# Reading an antibody interface on MraZ

A phenylalanine on one helix of the transcriptional regulator MraZ, from Cyclobacteriaceae, lies where both chains of an antibody Fv meet this target. Beside it, strands and loops present a mix of charged and hydrophobic side chains.

Target sequence: MGMFNSRYECKVDAKGRLALPAKMKAAIPESNGVELILRQGDDGCLALYTQIEFKKLLHKVSALSDRDPVQRLIKRSFFESMTEVELDSAGRFLIPKTFSSWAGIEKDAILIGVGGFVEIWSPEKYRQNIVADQAELSKLMDQYLS

Starting design: VH: QVQLQESGPGLVKPSETLSLTCTVSGFSAHMYGVHWVRQAPGKGLEWLGVIRASRRTRYNTPFTSRLTISVDTSKNQFSLKLSSVTAADTAVYYCARLRVLTDAHWGQGTLVTVSS VL: EIVLTQSPDFQSVTPKEKVTITCRASQSVDLELHWYQQKPDQSPKLLIKHDSILVSGIPSRFSGSGSGTDFTLTINSLEAEDAATYYCQQRYDLPLTFGQGTKLEIK

Computed backbone of the complex, before any changes:
């Protein structure tokens, strides 16, 4: 089992289905929990999790107190912005209309592996949310990772 | 809205094959699977198996030799066949969409009696 | 196979009282424990998912707690309409399994 990486340009068909790139599909564990979790992600993208990675997030959210109003709001909001999807025999999953509309995804999508999960972007929003300049990226990495 | 409806004969003779259909709406059988669960009269719930969008199936161990779960995506229908039935197979049979995050939807159930 | 054991099997309770039903798993099921209500001649109705998350439309008097192997369903102020059989279910591993049920009746 590997981590998700790389950038892929993908198409969404007329029925709203997206074929997961073969390398990304190969990184998904073959277990009883083959359902994937699709969430409304940061900056207007969608986030696609394996169940293993989703459980890590679920543990953190479930530890929040039901008696604290802010923590209760976080719990409610967390579950309202996600759904399960399954891969069909051709490795496709359905992006529900509410999710594609929210993310601005029409015919084209950019898939980005970011380690533990996959981000799914409209091309327009992707261009607004990437550090394209390698010198700037190197400087930011030095600032936050060294 | 998600709906599931079981149908089939109410009476099946011993040693014959129990055959049920689950017609679904509000989701595509091509992209999502269902679970089958049964409940003998006065008893608890027993999971029978699942079919996934990939068409792969998993059956509960006691049923692996007798149970077949299938799908006809053009009709948005799932099917269950249980061969060589006995009186012990008398139960209400449910199909259900058992999703971890968002919902659980059950059909109304259909009673199948195995009797001579 | 993961065995779920509920307690009690049966309870006769007075309206407005607090009711507690427990579910013990034969091995850890993490947070993958769910609770159903079933009334006579009806299909099961999901009340609580992932141990403690209340399903939309379910009255707030229902709550769930626990983790690992020991789980509890609580009804804080019992209503007459809550007379039913309650089941816990684990979805941690296949085969999916249910507790044997707890029947609640109103005194």

HC and LC mark the antibody's heavy and light chains, each numbered sequentially rather than by an antibody scheme. Every variant is made from the incumbent, the best design so far, and compared with it. All structures and binding outcomes here are computed, not measured, and may be mistaken.

## The heavy-chain loops and the target's strands

Problem: HC Met31, in CDR-H1, rests against target Arg17, Asp88, Phe93 and Leu94. What does HC Met31Gly do?

Solution: Computed binding goes down, and the starting design remains the incumbent. No reliable bound structure emerges. Glycine has no side chain, so it probably leaves bare the patch that methionine covers.

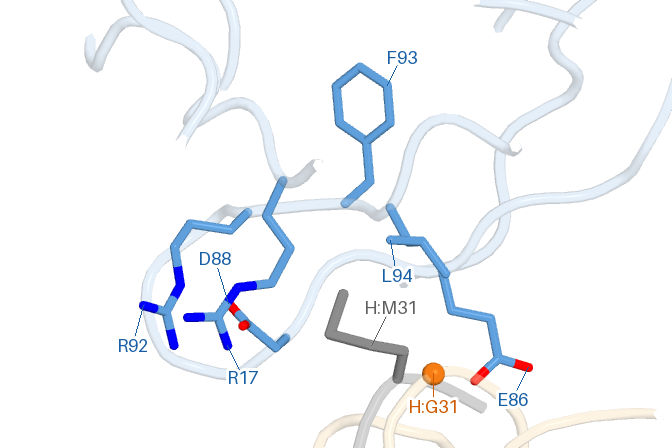
HC Met31Gly is shown with the old side chain in gray, the new residue in orange and target residues, including Arg17, Phe93 and Leu94, in blue. Here and below, any dashes link polar atoms that lie close in one sampled model; a bond that most other predictions lack is treated as absent in the text.

Problem: HC Met31Trp offers an aromatic ring system to the same patch around target Phe93 and Leu94. How does it fare?

Solution: Tryptophan sends computed binding down, so methionine stays. The variant's placement is uncertain, but a broad, rigid indole may not fit where a flexible chain does.

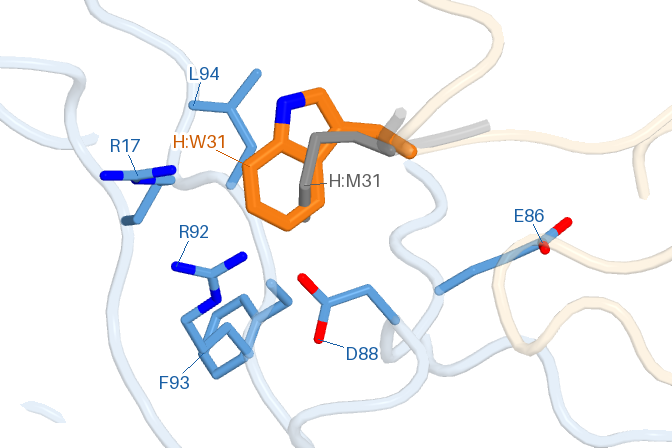
HC Met31Trp appears beside target Arg17, Asp88, Phe93 and Leu94.

Problem: In CDR-H3, HC Leu101 nestles among target Ile37, Phe54, Phe79, Met82 and Glu84, with a backbone hydrogen bond to that glutamate. HC Thr102 only grazes target Met82 and Glu84. What follows from HC Leu101Arg + Thr102Leu?

Solution: Computed binding goes down sharply, and neither edit is kept. No dependable complex is predicted. Forcing a charge into a hydrophobic pocket is the likely cost, although the two edits are not tested separately.

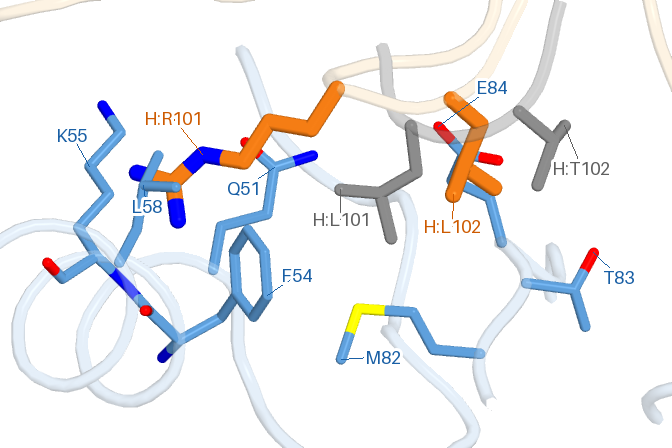
HC Leu101Arg + Thr102Leu is overlaid on the earlier pose near target Phe54, Met82 and Glu84.

Problem: HC Ala53, in CDR-H2, touches target Glu86 and hydrogen-bonds to it through the backbone. What happens with HC Ala53Lys?

Solution: Alanine stays, because computed binding goes far down. The variant has no convincing pose. Lysine might seem a natural partner for glutamate, but such a close backbone approach probably leaves no room for it.

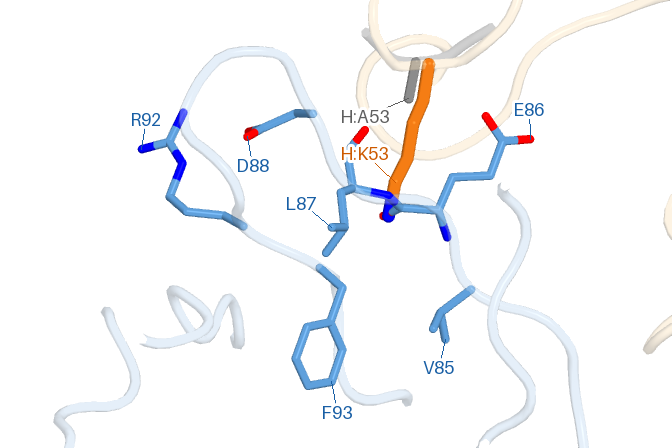
HC Ala53Lys is laid onto the earlier pose beside target Glu86, Leu87 and Asp88.

Problem: HC His30 brushes target Arg17, Asp88 and Arg92, while HC Met31 covers target Arg17, Asp88, Phe93 and Leu94. What is the effect of HC His30Tyr + Met31Ile?

Solution: The pair takes computed binding down steeply and is dropped. Its contacts cannot be assigned with confidence. Tyrosine's bulk, isoleucine's branching near the backbone, or both could disturb the loop's fit.

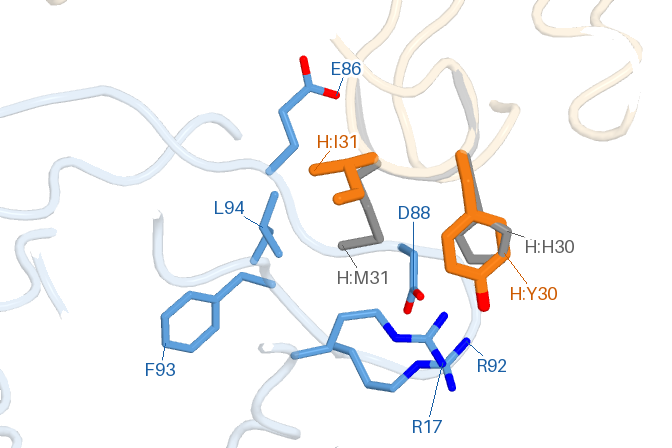
HC His30Tyr + Met31Ile is superimposed on the earlier pose near target Arg17, Asp88, Arg92 and Leu94.

Problem: The backbone of HC Gly33, in CDR-H1, hydrogen-bonds to target Glu86. How does HC Gly33Lys compare?

Solution: Computed binding goes down, and glycine is retained. With no trustworthy structure to inspect, one plausible reading is that the added side chain keeps the backbone from reaching the glutamate, outweighing any charge attraction.

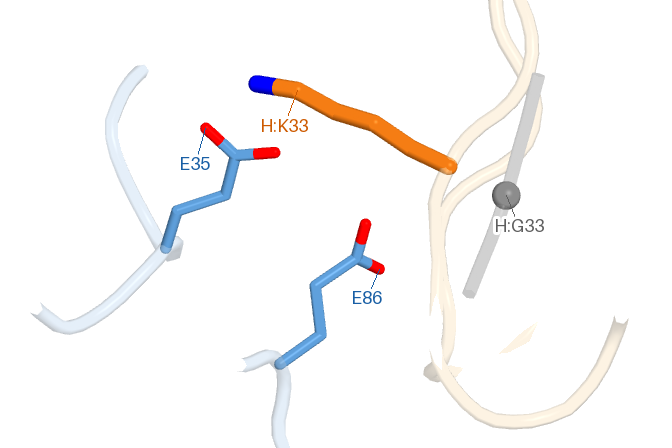
HC Gly33Lys is placed on the earlier pose beside target Glu35 and Glu86.

## CDR-H1 and the patch around target Asp88

Problem: HC His30 makes only glancing contact with target Arg17, Asp88 and Arg92. What comes of HC His30Glu?

Solution: Computed binding goes up by a wide margin, making this variant the incumbent. HC Glu30 forms salt bridges with target Arg17 and Arg92. It also lies near the like charge of target Asp88, but attraction to the arginines apparently outweighs that repulsion.

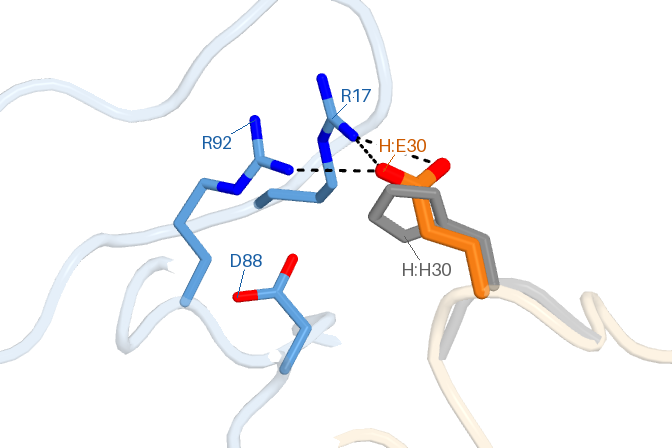
HC His30Glu is shown with target Arg17, Asp88 and Arg92.

Problem: HC Met31 now lies against target Arg17, Asp88, Arg92, Phe93 and Leu94. Where does HC Met31Asp leave the design?

Solution: Computed binding holds about level, so methionine remains. Aspartate makes a salt bridge with target Arg17 and still touches Leu94, while HC Arg52 gains contact with target Glu35. The charge pairing may repay the lost packing, suggesting that medium-sized side chains can serve here in different ways.

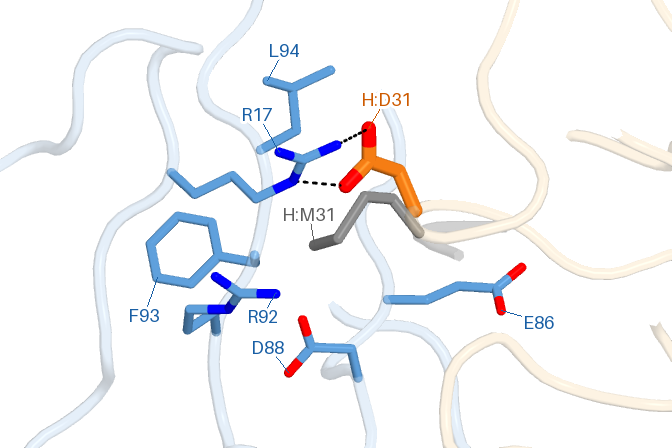
HC Met31Asp is drawn among target Arg17, Asp88, Arg92 and Leu94.

## CDR-H3 and CDR-L2

Problem: Both HC Arg99 and HC Val100 press against target Glu84, the arginine forming a salt bridge and the valine a backbone hydrogen bond. What does HC Arg99Gly + Val100Ser do?

Solution: Computed binding goes up, and both edits join the incumbent. HC Gly99 only skims target Glu35 and Glu84, while HC Ser100 hydrogen-bonds to target Gln51. These contacts do not readily explain the gain, since a salt bridge disappears. Smaller residues may let the loop settle more comfortably, but neither edit can be credited alone.

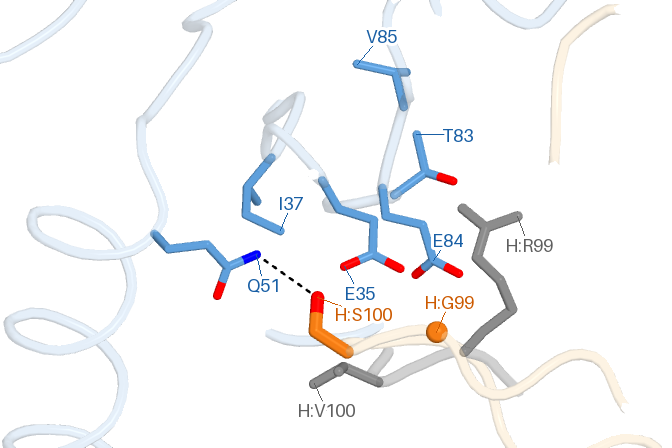
HC Arg99Gly + Val100Ser appears with target Glu35, Gln51 and Glu84.

Problem: LC Ile53, in CDR-L2, leans on target Phe79, the helical phenylalanine that both chains touch. What is the result of LC Ile53Val?

Solution: There is little change in computed binding, and isoleucine stays. Valine still reaches the ring, so the missing carbon seems dispensable.

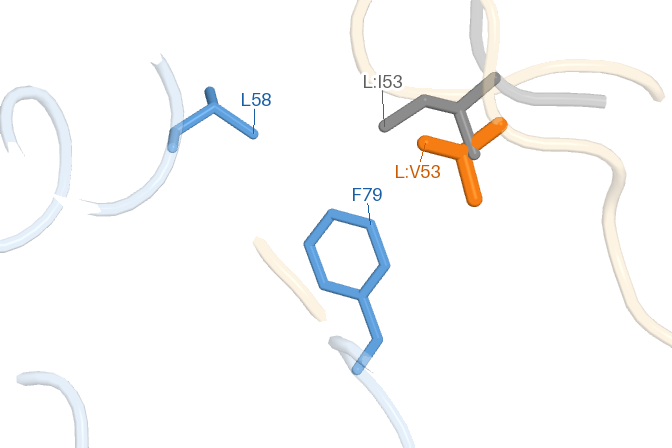
LC Ile53Val is shown beside target Leu58 and Phe79.

## CDR-H2 and the loop beyond target Glu86

Problem: HC Ala53 retains its backbone hydrogen bond to target Glu86 and now touches both Glu86 and Asp88. How does HC Ala53His fare?

Solution: Histidine drives computed binding far down and is discarded. No credible pose is found. As with lysine, crowding is the likely cause, since two chemically different replacements share the trait of being much larger than alanine.

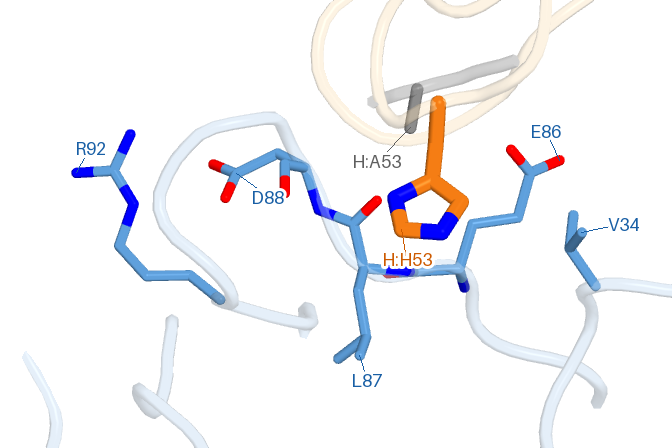
HC Ala53His is overlaid on the earlier pose near target Glu86, Leu87 and Asp88.

Problem: HC Ser54 shares a backbone-to-backbone hydrogen bond with target Leu87. What happens with HC Ser54Gly?

Solution: Computed binding goes down heavily, so serine is kept. The bound arrangement becomes uncertain. Glycine could make the same hydrogen bond, so that contact alone does not explain the loss. Its extra flexibility may unsettle the loop shape that presents the backbone.

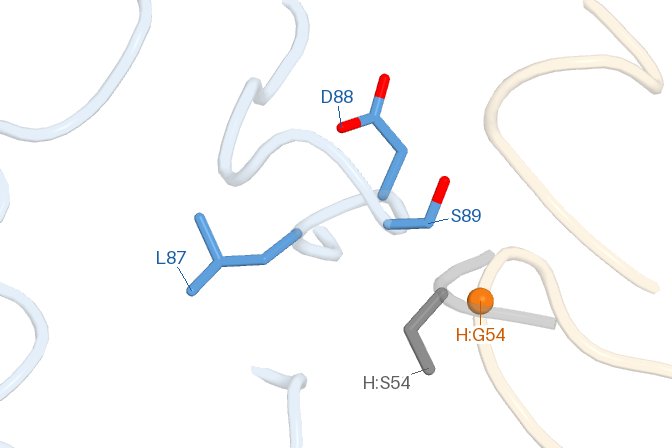
HC Ser54Gly is drawn with target Leu87, Asp88 and Ser89.

## The light chain and the target's helices

Problem: LC Tyr92, in CDR-L3, just reaches target Lys55. What does removing its hydroxyl through LC Tyr92Phe do?

Solution: Computed binding is essentially unchanged, and the incumbent stands. Phenylalanine touches the lysine just as lightly, while LC Glu32 picks up contact with it. The hydroxyl appears to contribute little.

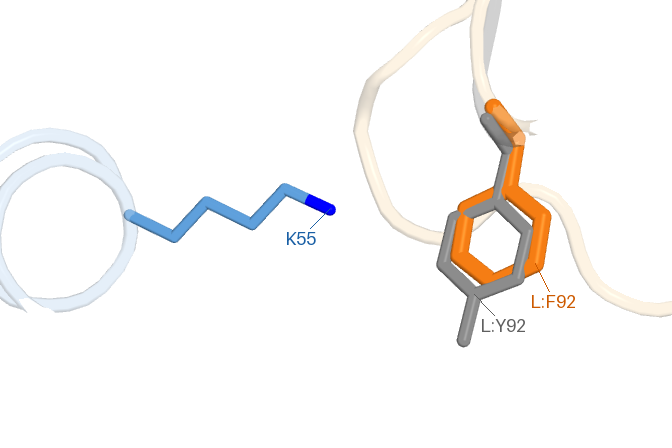
LC Tyr92Phe appears next to target Lys55.

Problem: LC Ile53 sits against target Phe79. How does moving its branch point, through LC Ile53Leu, affect the design?

Solution: The edit leaves computed binding about where it was and is not carried forward. Leucine contacts target Lys75 as well as Phe79, and LC Glu32 meets target Lys55. Together with valine, this suggests that several aliphatic shapes serve equally and that extra contacts need not bring a gain.

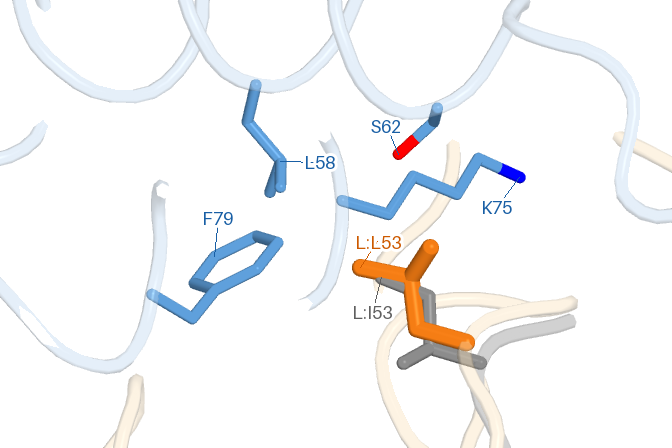
LC Ile53Leu is shown near target Leu58, Lys75 and Phe79.

Problem: LC Glu32, in CDR-L1, has only marginal contact with target Leu58. What follows from LC Glu32Leu?

Solution: With leucine, computed binding goes up, and the variant becomes the incumbent. LC Leu32 settles against target Leu58 and Phe79, a nonpolar surface that probably suits it better than a carboxylate, which prefers water.

The heavy chain adjusts too. HC Tyr32 trades a hydrogen bond to the backbone of target Glu84 for contact with Glu86. HC Arg52 leaves target Val34 and rests against Glu35 and Glu86, while HC Ser100 loses its hydrogen bond to target Gln51.

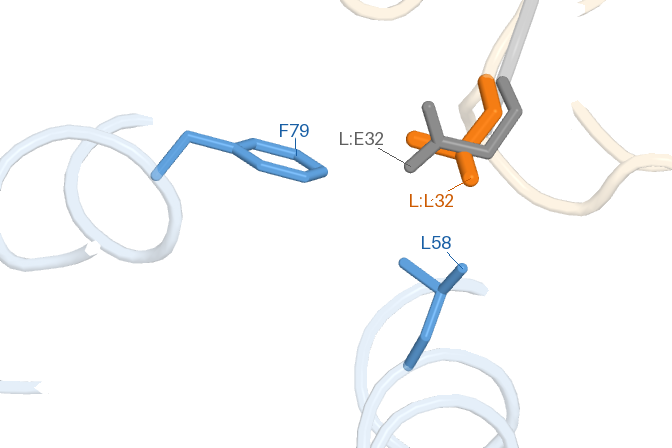
LC Glu32Leu is shown with target Leu58 and Phe79, the old binder laid onto the new pose.

## The whole interface

The best design overall carries HC His30Glu + Arg99Gly + Val100Ser and LC Glu32Leu. Its computed binding is far above that of the start, and its interface is predicted with confidence.

Final design: VH: QVQLQESGPGLVKPSETLSLTCTVSGFSAEMYGVHWVRQAPGKGLEWLGVIRASRRTRYNTPFTSRLTISVDTSKNQFSLKLSSVTAADTAVYYCARLGSLTDAHWGQGTLVTVSS VL: EIVLTQSPDFQSVTPKEKVTITCRASQSVDLLLHWYQQKPDQSPKLLIKHDSILVSGIPSRFSGSGSGTDFTLTINSLEAEDAATYYCQQRYDLPLTFGQGTKLEIK

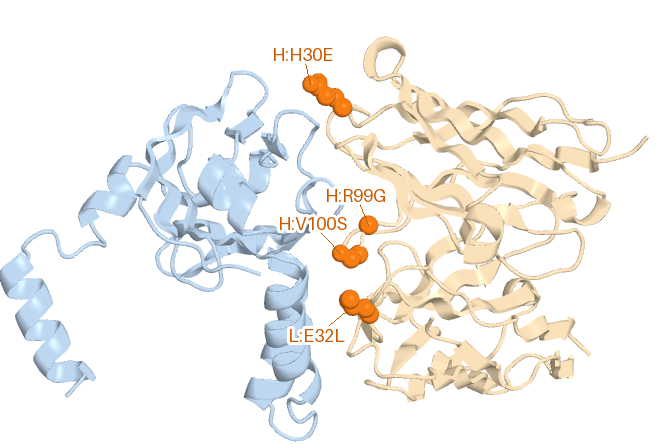
The final complex shows the target in pale blue and the binder in pale orange, with side chains that differ from the start as orange spheres.

Around target Phe79, the predictions favor hydrophobic side chains. HC Leu101 fills the pocket that this ring forms with target Ile37, Phe54 and Met82, while LC Leu31 and Leu32 cover target Leu58 and Phe79. LC position 53 accepts isoleucine, valine or leucine, and LC position 92 takes tyrosine or phenylalanine.

Along the strands, they favor a glutamate at HC position 30, facing target Arg17 and Arg92, with methionine or aspartate next to it at 31. Small residues suit the close backbone contacts: HC Gly33 and Ala53 at target Glu86, and HC Ser54 at target Leu87. HC Gly99 and Ser100 are favored as a pair. In the final model that serine hydrogen-bonds to target Glu35, and HC Leu101 and Thr102 to target Glu84.

The predictions argue against bulky side chains at HC positions 33 and 53, glycine or tryptophan at HC position 31, glycine at HC position 54 and, less certainly, a charge in the pocket held by HC Leu101.